# Changes to a minibinder against a DUF4258 protein

The target was a DUF4258 domain-containing protein from Bacillota.

Target sequence: MWLENGTDTAGLNHIITEHADDFLNKGITQEQIPDYVMNALENGKIVGYQGRGTGRPIYEFTYNGEIHKVAITVGNNGFIVGANPK

Starting binder: MEVTEAEYKRQVRKQRDFLRRLVAELLRAAGAGGGSAALKLTPEQERQYRETSRAMARVIRAYRARKAKEQ

Predicted complex (target, then binder):
């Protein structure tokens, strides 16, 4: 299940800095990204996959009273490798 | 070892709480909205992130393996 790579903090830094606008367009500030992503992992249901191969799971969950979707890759060391709101 | 849904959620929430504090700290140090694009962890922060992530990874891996068998 786990994707290879994600042995450093680059993925987390990338999500917080390079993808900040994607999250903000959904009403999620940089400081809120950890809560958003981890809430999806905790309470979300996988409703699809994006990308090639088996793909990055897409989680559907309720956040702040609204239905949200986010694709999340967790590395085999537990690091958040990538995350993009849908 | 079998991981319950409750234990899975507990470990994910622990990591959430850790990441919330970590990211808030990094953003504050970077000077919110005006700092460097690169957010750098100190060696201690990186060690903590590795340790908490390893714990969560074990639980997530076991839980997802169990759920995959139930299908």
């Amino acid at each position: 299940m786990w994707l290879e790579n994600g042995t450093d903090t680059a993925g987390l830094n990338h999500i917080i800095t390079e993808h900040a606008d994607d999250f903000l367009n959904k009403g999620i500030t940089q400081e809120q990204i950890p809560d958003y992503v981890m809430n999806a992992l905790e309470n979300g249901k996988i409703v699809g996959y994006q990308g090639r191969g088996t793909g990055r799971p897409i989680y559907e969950f309720t956040y702040n009273g609204e239905i949200h979707k986010v694709a999340i890759t967790v590395g085999n060391n537990g690091f958040i490798v990538g995350a993009n709101p849908k | 070892m079998e991981v319950t849904e409750a234990e899975y959620k507990r470990q994910v929430r622990k990591q959430r709480d850790f990441l919330r504090r970590l990211v808030a700290e990094l953003l504050r140090a970077a000077g919110a909205g005006g700092g460097s694009a690169a957010l750098k962890l100190t060696p201690e922060q990186e060690r903590q992130y590795r340790e908490t992530s390893r714990a969560m990874a074990r639980v997530i891996r076991a839980y997802r393996a169990r759920k995959a068998k139930e299908q």

All structures were predicted, and effects on binding were computed from the modelled interfaces rather than measured.

## 1. L22F, V23A

In the first helix of the starting binder, the initial reference, L22 grazed target L12 and V23 rested against target I16 and P34. The mutant was predicted to bind much more weakly and was dropped. Neither new residue held a steady contact, the binder shifted, and its loop left target N13 and T17. Alanine may have been too small to replace valine, though F22 could also have contributed.

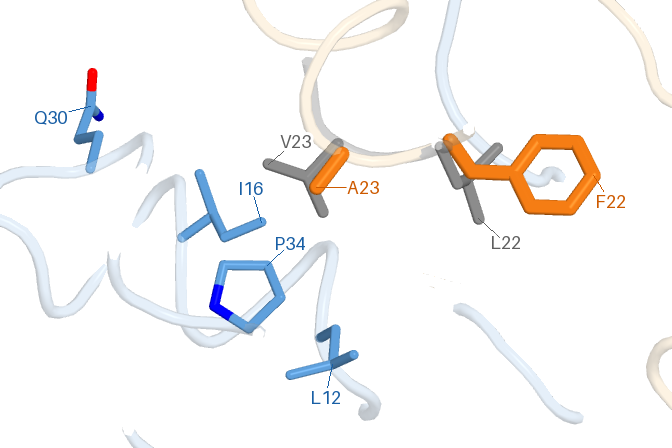
V23A and L22F near target L12, I16, Q30 and P34, with old side chains gray, new ones orange and target residues blue. In every panel, a dashed line is a polar contact in that particular model; some don't hold up in repeat predictions, and the text doesn't count them.

## 2. Y49Q, S53A

In the second helix, Y49 lay against target T9, L12 and F79 and hydrogen-bonded to the I80 backbone, while binder S53 touched target G78 and F79. The calculation disfavored this pair. A53 kept serine's contacts, but Q49 retained only target F79, so losing the tyrosine's ring and hydrogen bond was the likelier cause.

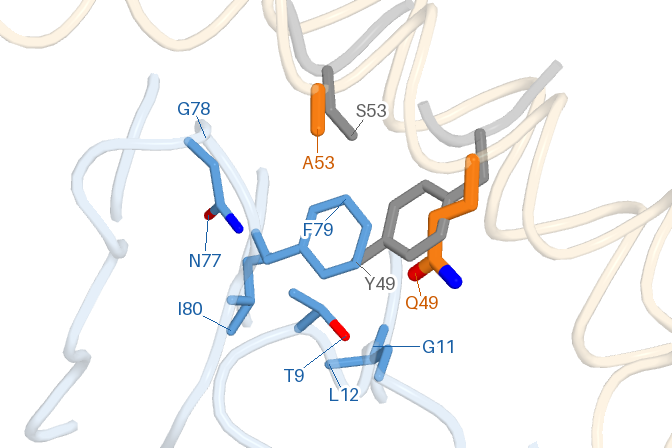
Y49Q and S53A beside target T9, L12, G78, F79 and I80.

## 3. V23K, A24Y, L27I, I60Y

Binder V23 touched target I16 and P34, A24 met target E31, and L27 met target Q30 and E31; I60 had no steady partner. The predicted effect was strongly negative. The binder could not be placed reliably. A charged lysine may have suited valine's nonpolar site poorly, but no single change could be blamed.

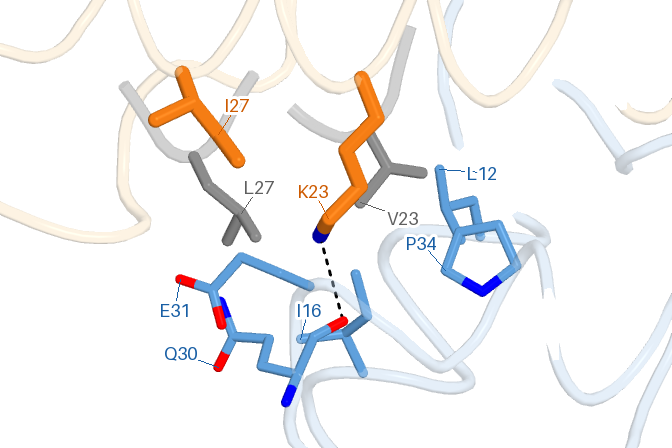
V23K and L27I near target I16, Q30, E31 and P34.

## 4. A38L, L39M, Y49W, M56K

In the binder's loop, A38 had no lasting contact and L39 held target N13 and T17. Y49 occupied the target's T9/L12/F79 patch, and M56 touched target M38 and G78. Together these changes were expected to hurt badly. No dependable binding arrangement emerged. Tryptophan's bulk or lysine's charge beside target M38 might have been responsible.

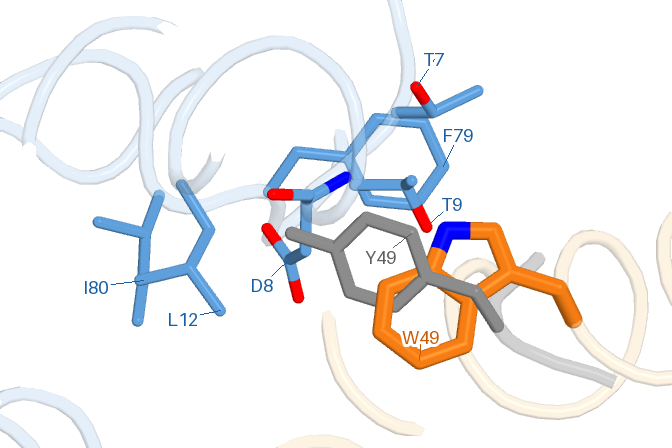
Y49W with target T9, L12, F79 and I80.

## 5. R20M, Y49R

Binder R20 formed a salt bridge with target D35, and Y49 reached target L12 and the I80 backbone. Predicted binding was far worse. In a shifted complex, M20 touched target P34 and D35, while R49 met target T7, D8 and F79. Arginine apparently could not reproduce the tyrosine's fit, and the salt bridge was also gone.

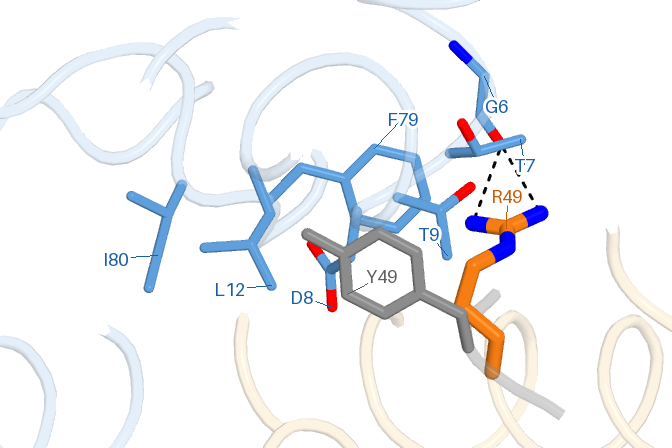
Y49R among target T7, D8, T9, L12, F79 and I80.

## 6. L19M, R20M, R50I, R64M

Binder L19 sat against target P34 and M38; R20, R50 and R64 engaged target D35, F79 and Y59, respectively. The mutant was strongly disfavored by the calculation. Its placement was too uncertain for contacts to explain why, although removing three arginines may have reduced attraction to the target's acidic residues.

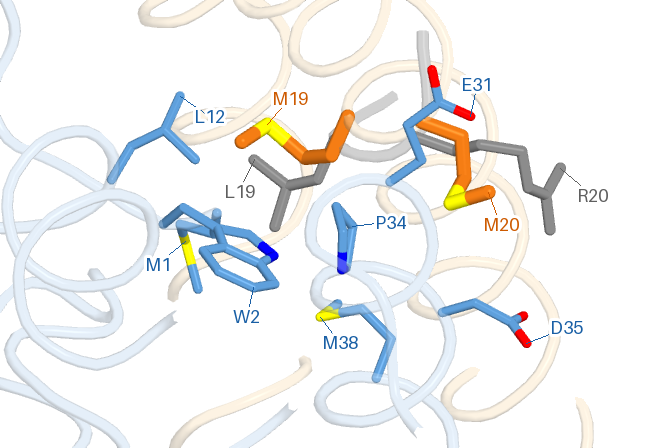
L19M and R20M near target P34, D35 and M38.

## 7. R20D, Y49K

Binder R20 paired with target D35, and Y49 covered target T9, L12 and F79. Much weaker binding was predicted, so the starting design remained the reference. The modelled complex was unreliable. Aspartate could have repelled target D35, and lysine lacked the ring and hydroxyl of tyrosine.

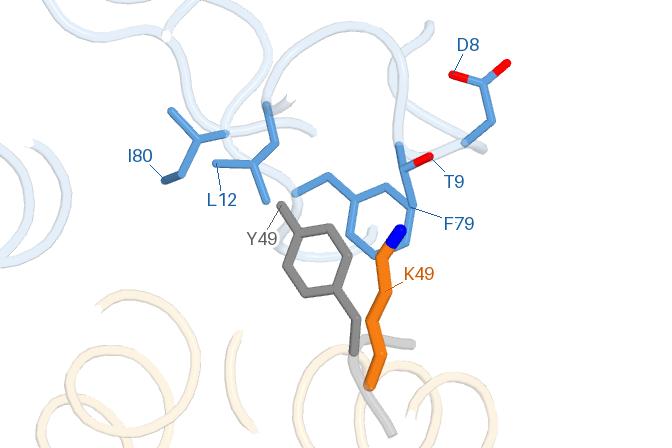
Y49K overlaid on the reference pose, near target T9, L12, F79 and I80.

## 8. K40R, L41M

In the binder's loop, K40 had no steady partner and L41 touched target T9. This mutant was predicted to bind more tightly and became the reference. R40 brushed target N13, and M41 stayed against target T9. Flexible methionine may have fitted the surface better, but the contacts changed too little to explain the gain.

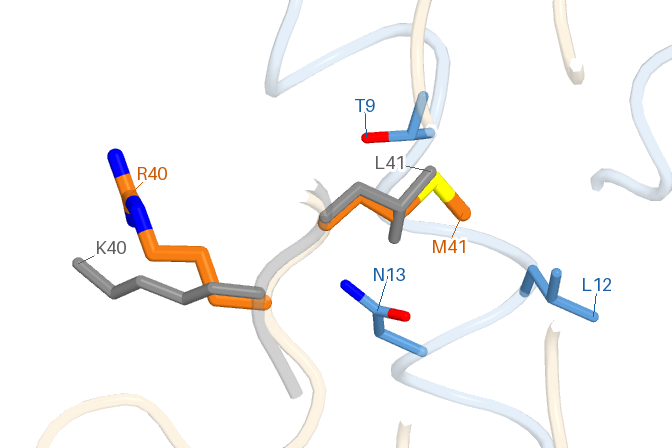
Binder changes L41M and K40R beside target T9, L12 and N13.

## 9. R20K, I60F

Binder R20 still bridged to target D35, while I60, in the second helix, only just reached target V74. The predicted effect was positive, and both changes were carried forward. K20 kept the salt bridge and lay along target P34 and D35; F60 settled against target L41 and V74. The larger ring probably covered nonpolar surface that isoleucine had missed, though neither change was tried alone.

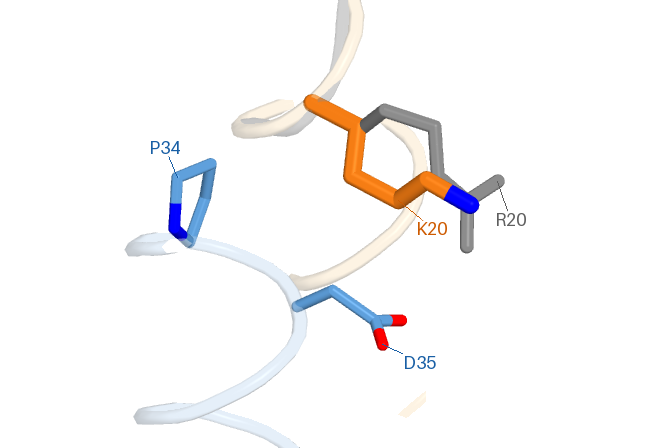
R20K next to target P34 and D35.

## 10. R16F, S53T, F60M, R64K

Binder R16 touched target D35 and M38 and formed a salt bridge with E42. S53 met target G78 and F79, F60 covered target L41 and V74, and R64 hydrogen-bonded to the target backbone at L41 and G44. The calculation heavily disfavored the mutant. It yielded no trustworthy pose; lost polar bonds and the loss of the F60 ring were both plausible causes.

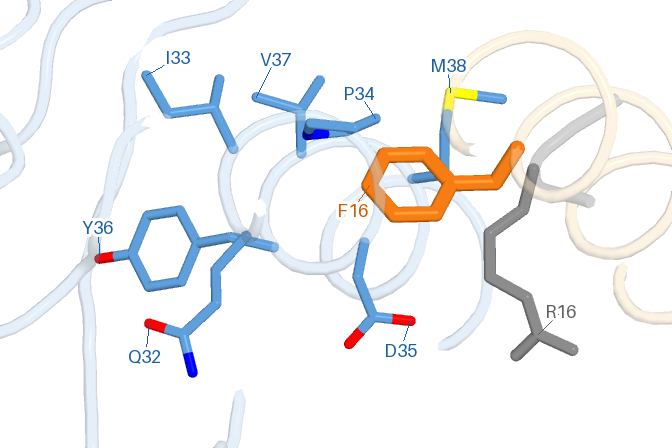
R16F superimposed on the reference pose, near target P34, D35 and M38.

## 11. K9L, L27F, L39I, A57E

Binder K9 touched target E42 and hydrogen-bonded to N43. L27 met target Q30 and E31, L39 held target N13, I16 and T17, and A57 sat against target N77. This mutant was predicted to bind far worse. With its position unresolved, the cause was unclear, though glutamate may have crowded alanine's site.

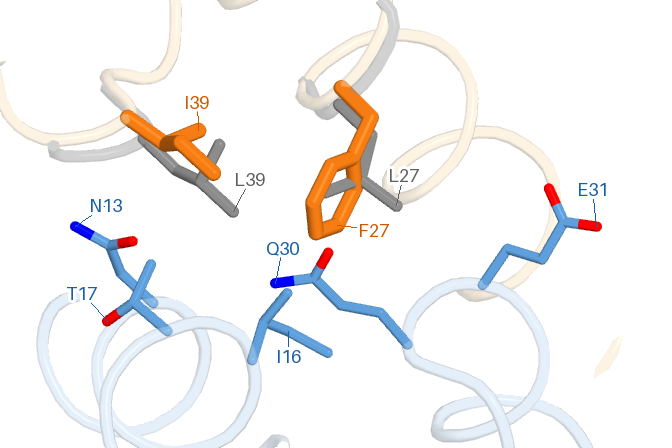
L39I and L27F overlaid on the reference pose, with target N13, I16, T17, Q30 and E31.

## 12. S36I, L39F, M56F, K69R

Binder L39 touched target N13, I16 and T17, with a backbone hydrogen bond to N13, and M56 lay against target M38 and G78. S36 and K69 had no steady partners. The combination was expected to help and became the reference.

Both phenylalanines kept their predecessors' neighbors, while I36 and R69 stayed unengaged. The hydrogen bond to target N13 and the salt bridge from K20 to target D35 disappeared. Broader aromatic surfaces may have outweighed these losses, but the four changes were not separated.

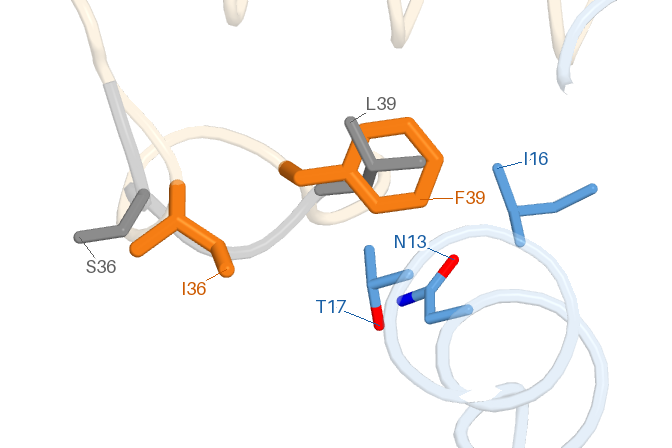
L39F and S36I, shown with target N13, I16 and T17.

## 13. V12F, R16K, V23N, R50N

Binder V12 touched target M38 and E42, R16 met target D35 and M38, V23 met target I16 and P34, and R50 leaned on target F79. The predicted effect was large and negative. K16 and N23 gained polar bonds, but N23 lost target I16, N50 hardly reached target F79, and binder Y8 left target L41. The new bonds apparently did not repay the lost packing.

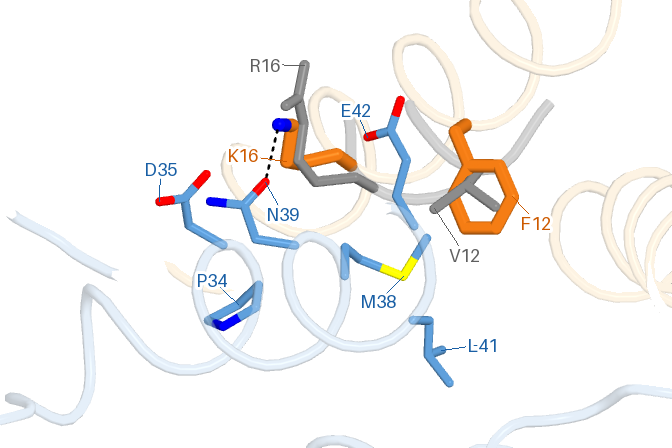
R16K and V12F facing target D35, M38, N39, L41 and E42.

## 14. Y8F, Y49E

Both binder tyrosines hydrogen-bonded to the target backbone, Y8 at L41 and Y49 at I80. Replacing them was expected to hurt greatly. Both bonds vanished, leaving F8 with only target E42 and E49 with only target F79. This suggested that tyrosine's combination of ring and hydroxyl mattered at one or both sites.

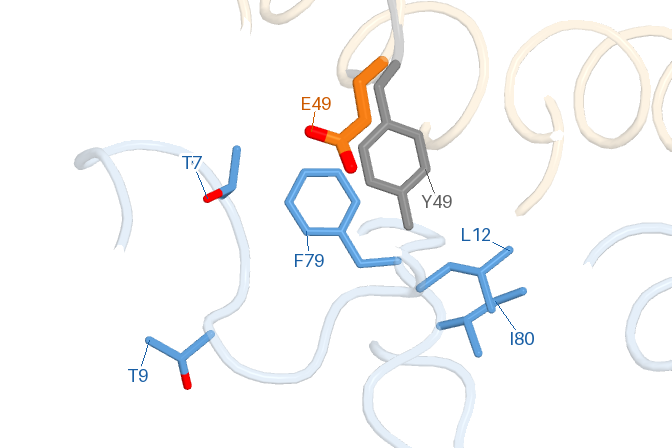
Y49E near target T9, L12, F79 and I80.

## 15. L19H, R64S

Binder L19 rested on target M38, while R64 skimmed target L41, G44, I46 and Y59. The mutant was predicted to bind much more weakly. H19 met target L12 and P34 instead, S64 held no contact, and binder F39 lost target N13 and I16. Polar histidine may have disturbed the nonpolar center of the interface.

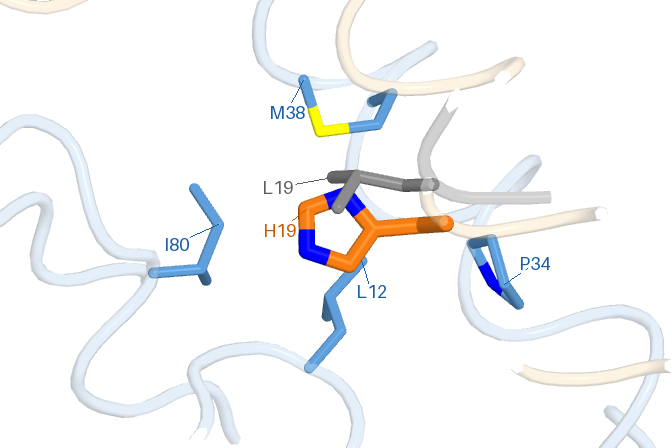
L19H among target L12, P34, M38 and I80.

## 16. E46N, R64M

Binder E46 touched target T9, and R64 made only glancing contacts, including target Y59. Predicted binding was essentially unchanged, and the reference was kept. N46 brushed target T9 and M64 brushed target Y59. Both positions seemed peripheral, which pointed to L19H as the likelier problem in the previous mutant.

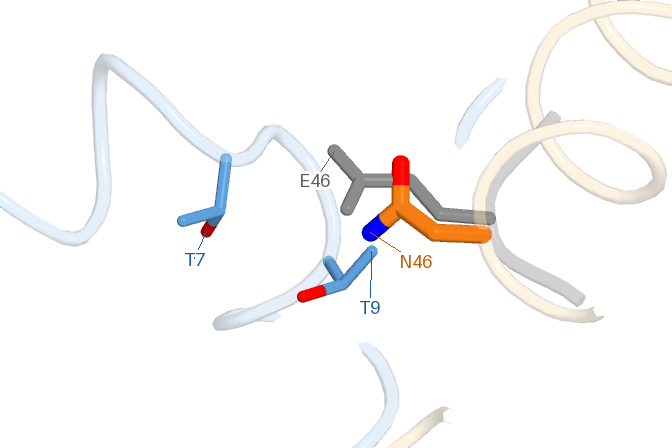
E46N beside target T7 and T9.

## The final design and what the target favors

The best design was mutant 12, carrying R20K, S36I, L39F, K40R, L41M, M56F, I60F and K69R. It was predicted to bind far better than the start, with a confidently modelled interface.

Final binder: MEVTEAEYKRQVRKQRDFLKRLVAELLRAAGAGGGIAAFRMTPEQERQYRETSRAFARVFRAYRARKAREQ

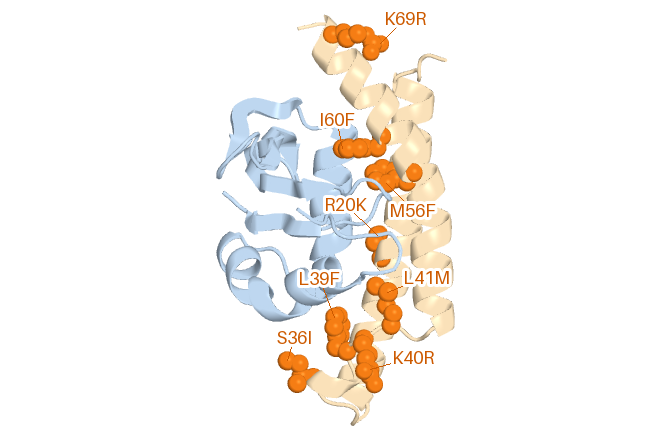
The final complex, with the target pale blue, the binder pale orange and side chains that differ from the start as orange spheres.

The predictions favored a largely nonpolar interface. On the binder's first helix, aliphatic V12 and L19 covered target M38, V23 met target I16 and P34, and L27 lay along target Q30 and E31. Y8 bonded to the backbone of target L41, while basic K9 and R13 flanked target E42. In the loop, M41 covered target T9 and L12. Phenylalanines arrived in favored combinations at binder positions 39 (against target N13, I16 and T17), 56 (target M38 and G78) and 60 (target L41 and V74).

The calculations also favored keeping Y49, with its ring on target T9, L12 and F79 and its hydrogen bond to I80. Every mutant replacing it fared worse, as did those with alanine or a polar residue at binder position 23 or histidine at 19, although each carried other changes too. Binder positions 46 and 64 appeared more tolerant. Trading nonpolar packing for extra polar bonds was not favored.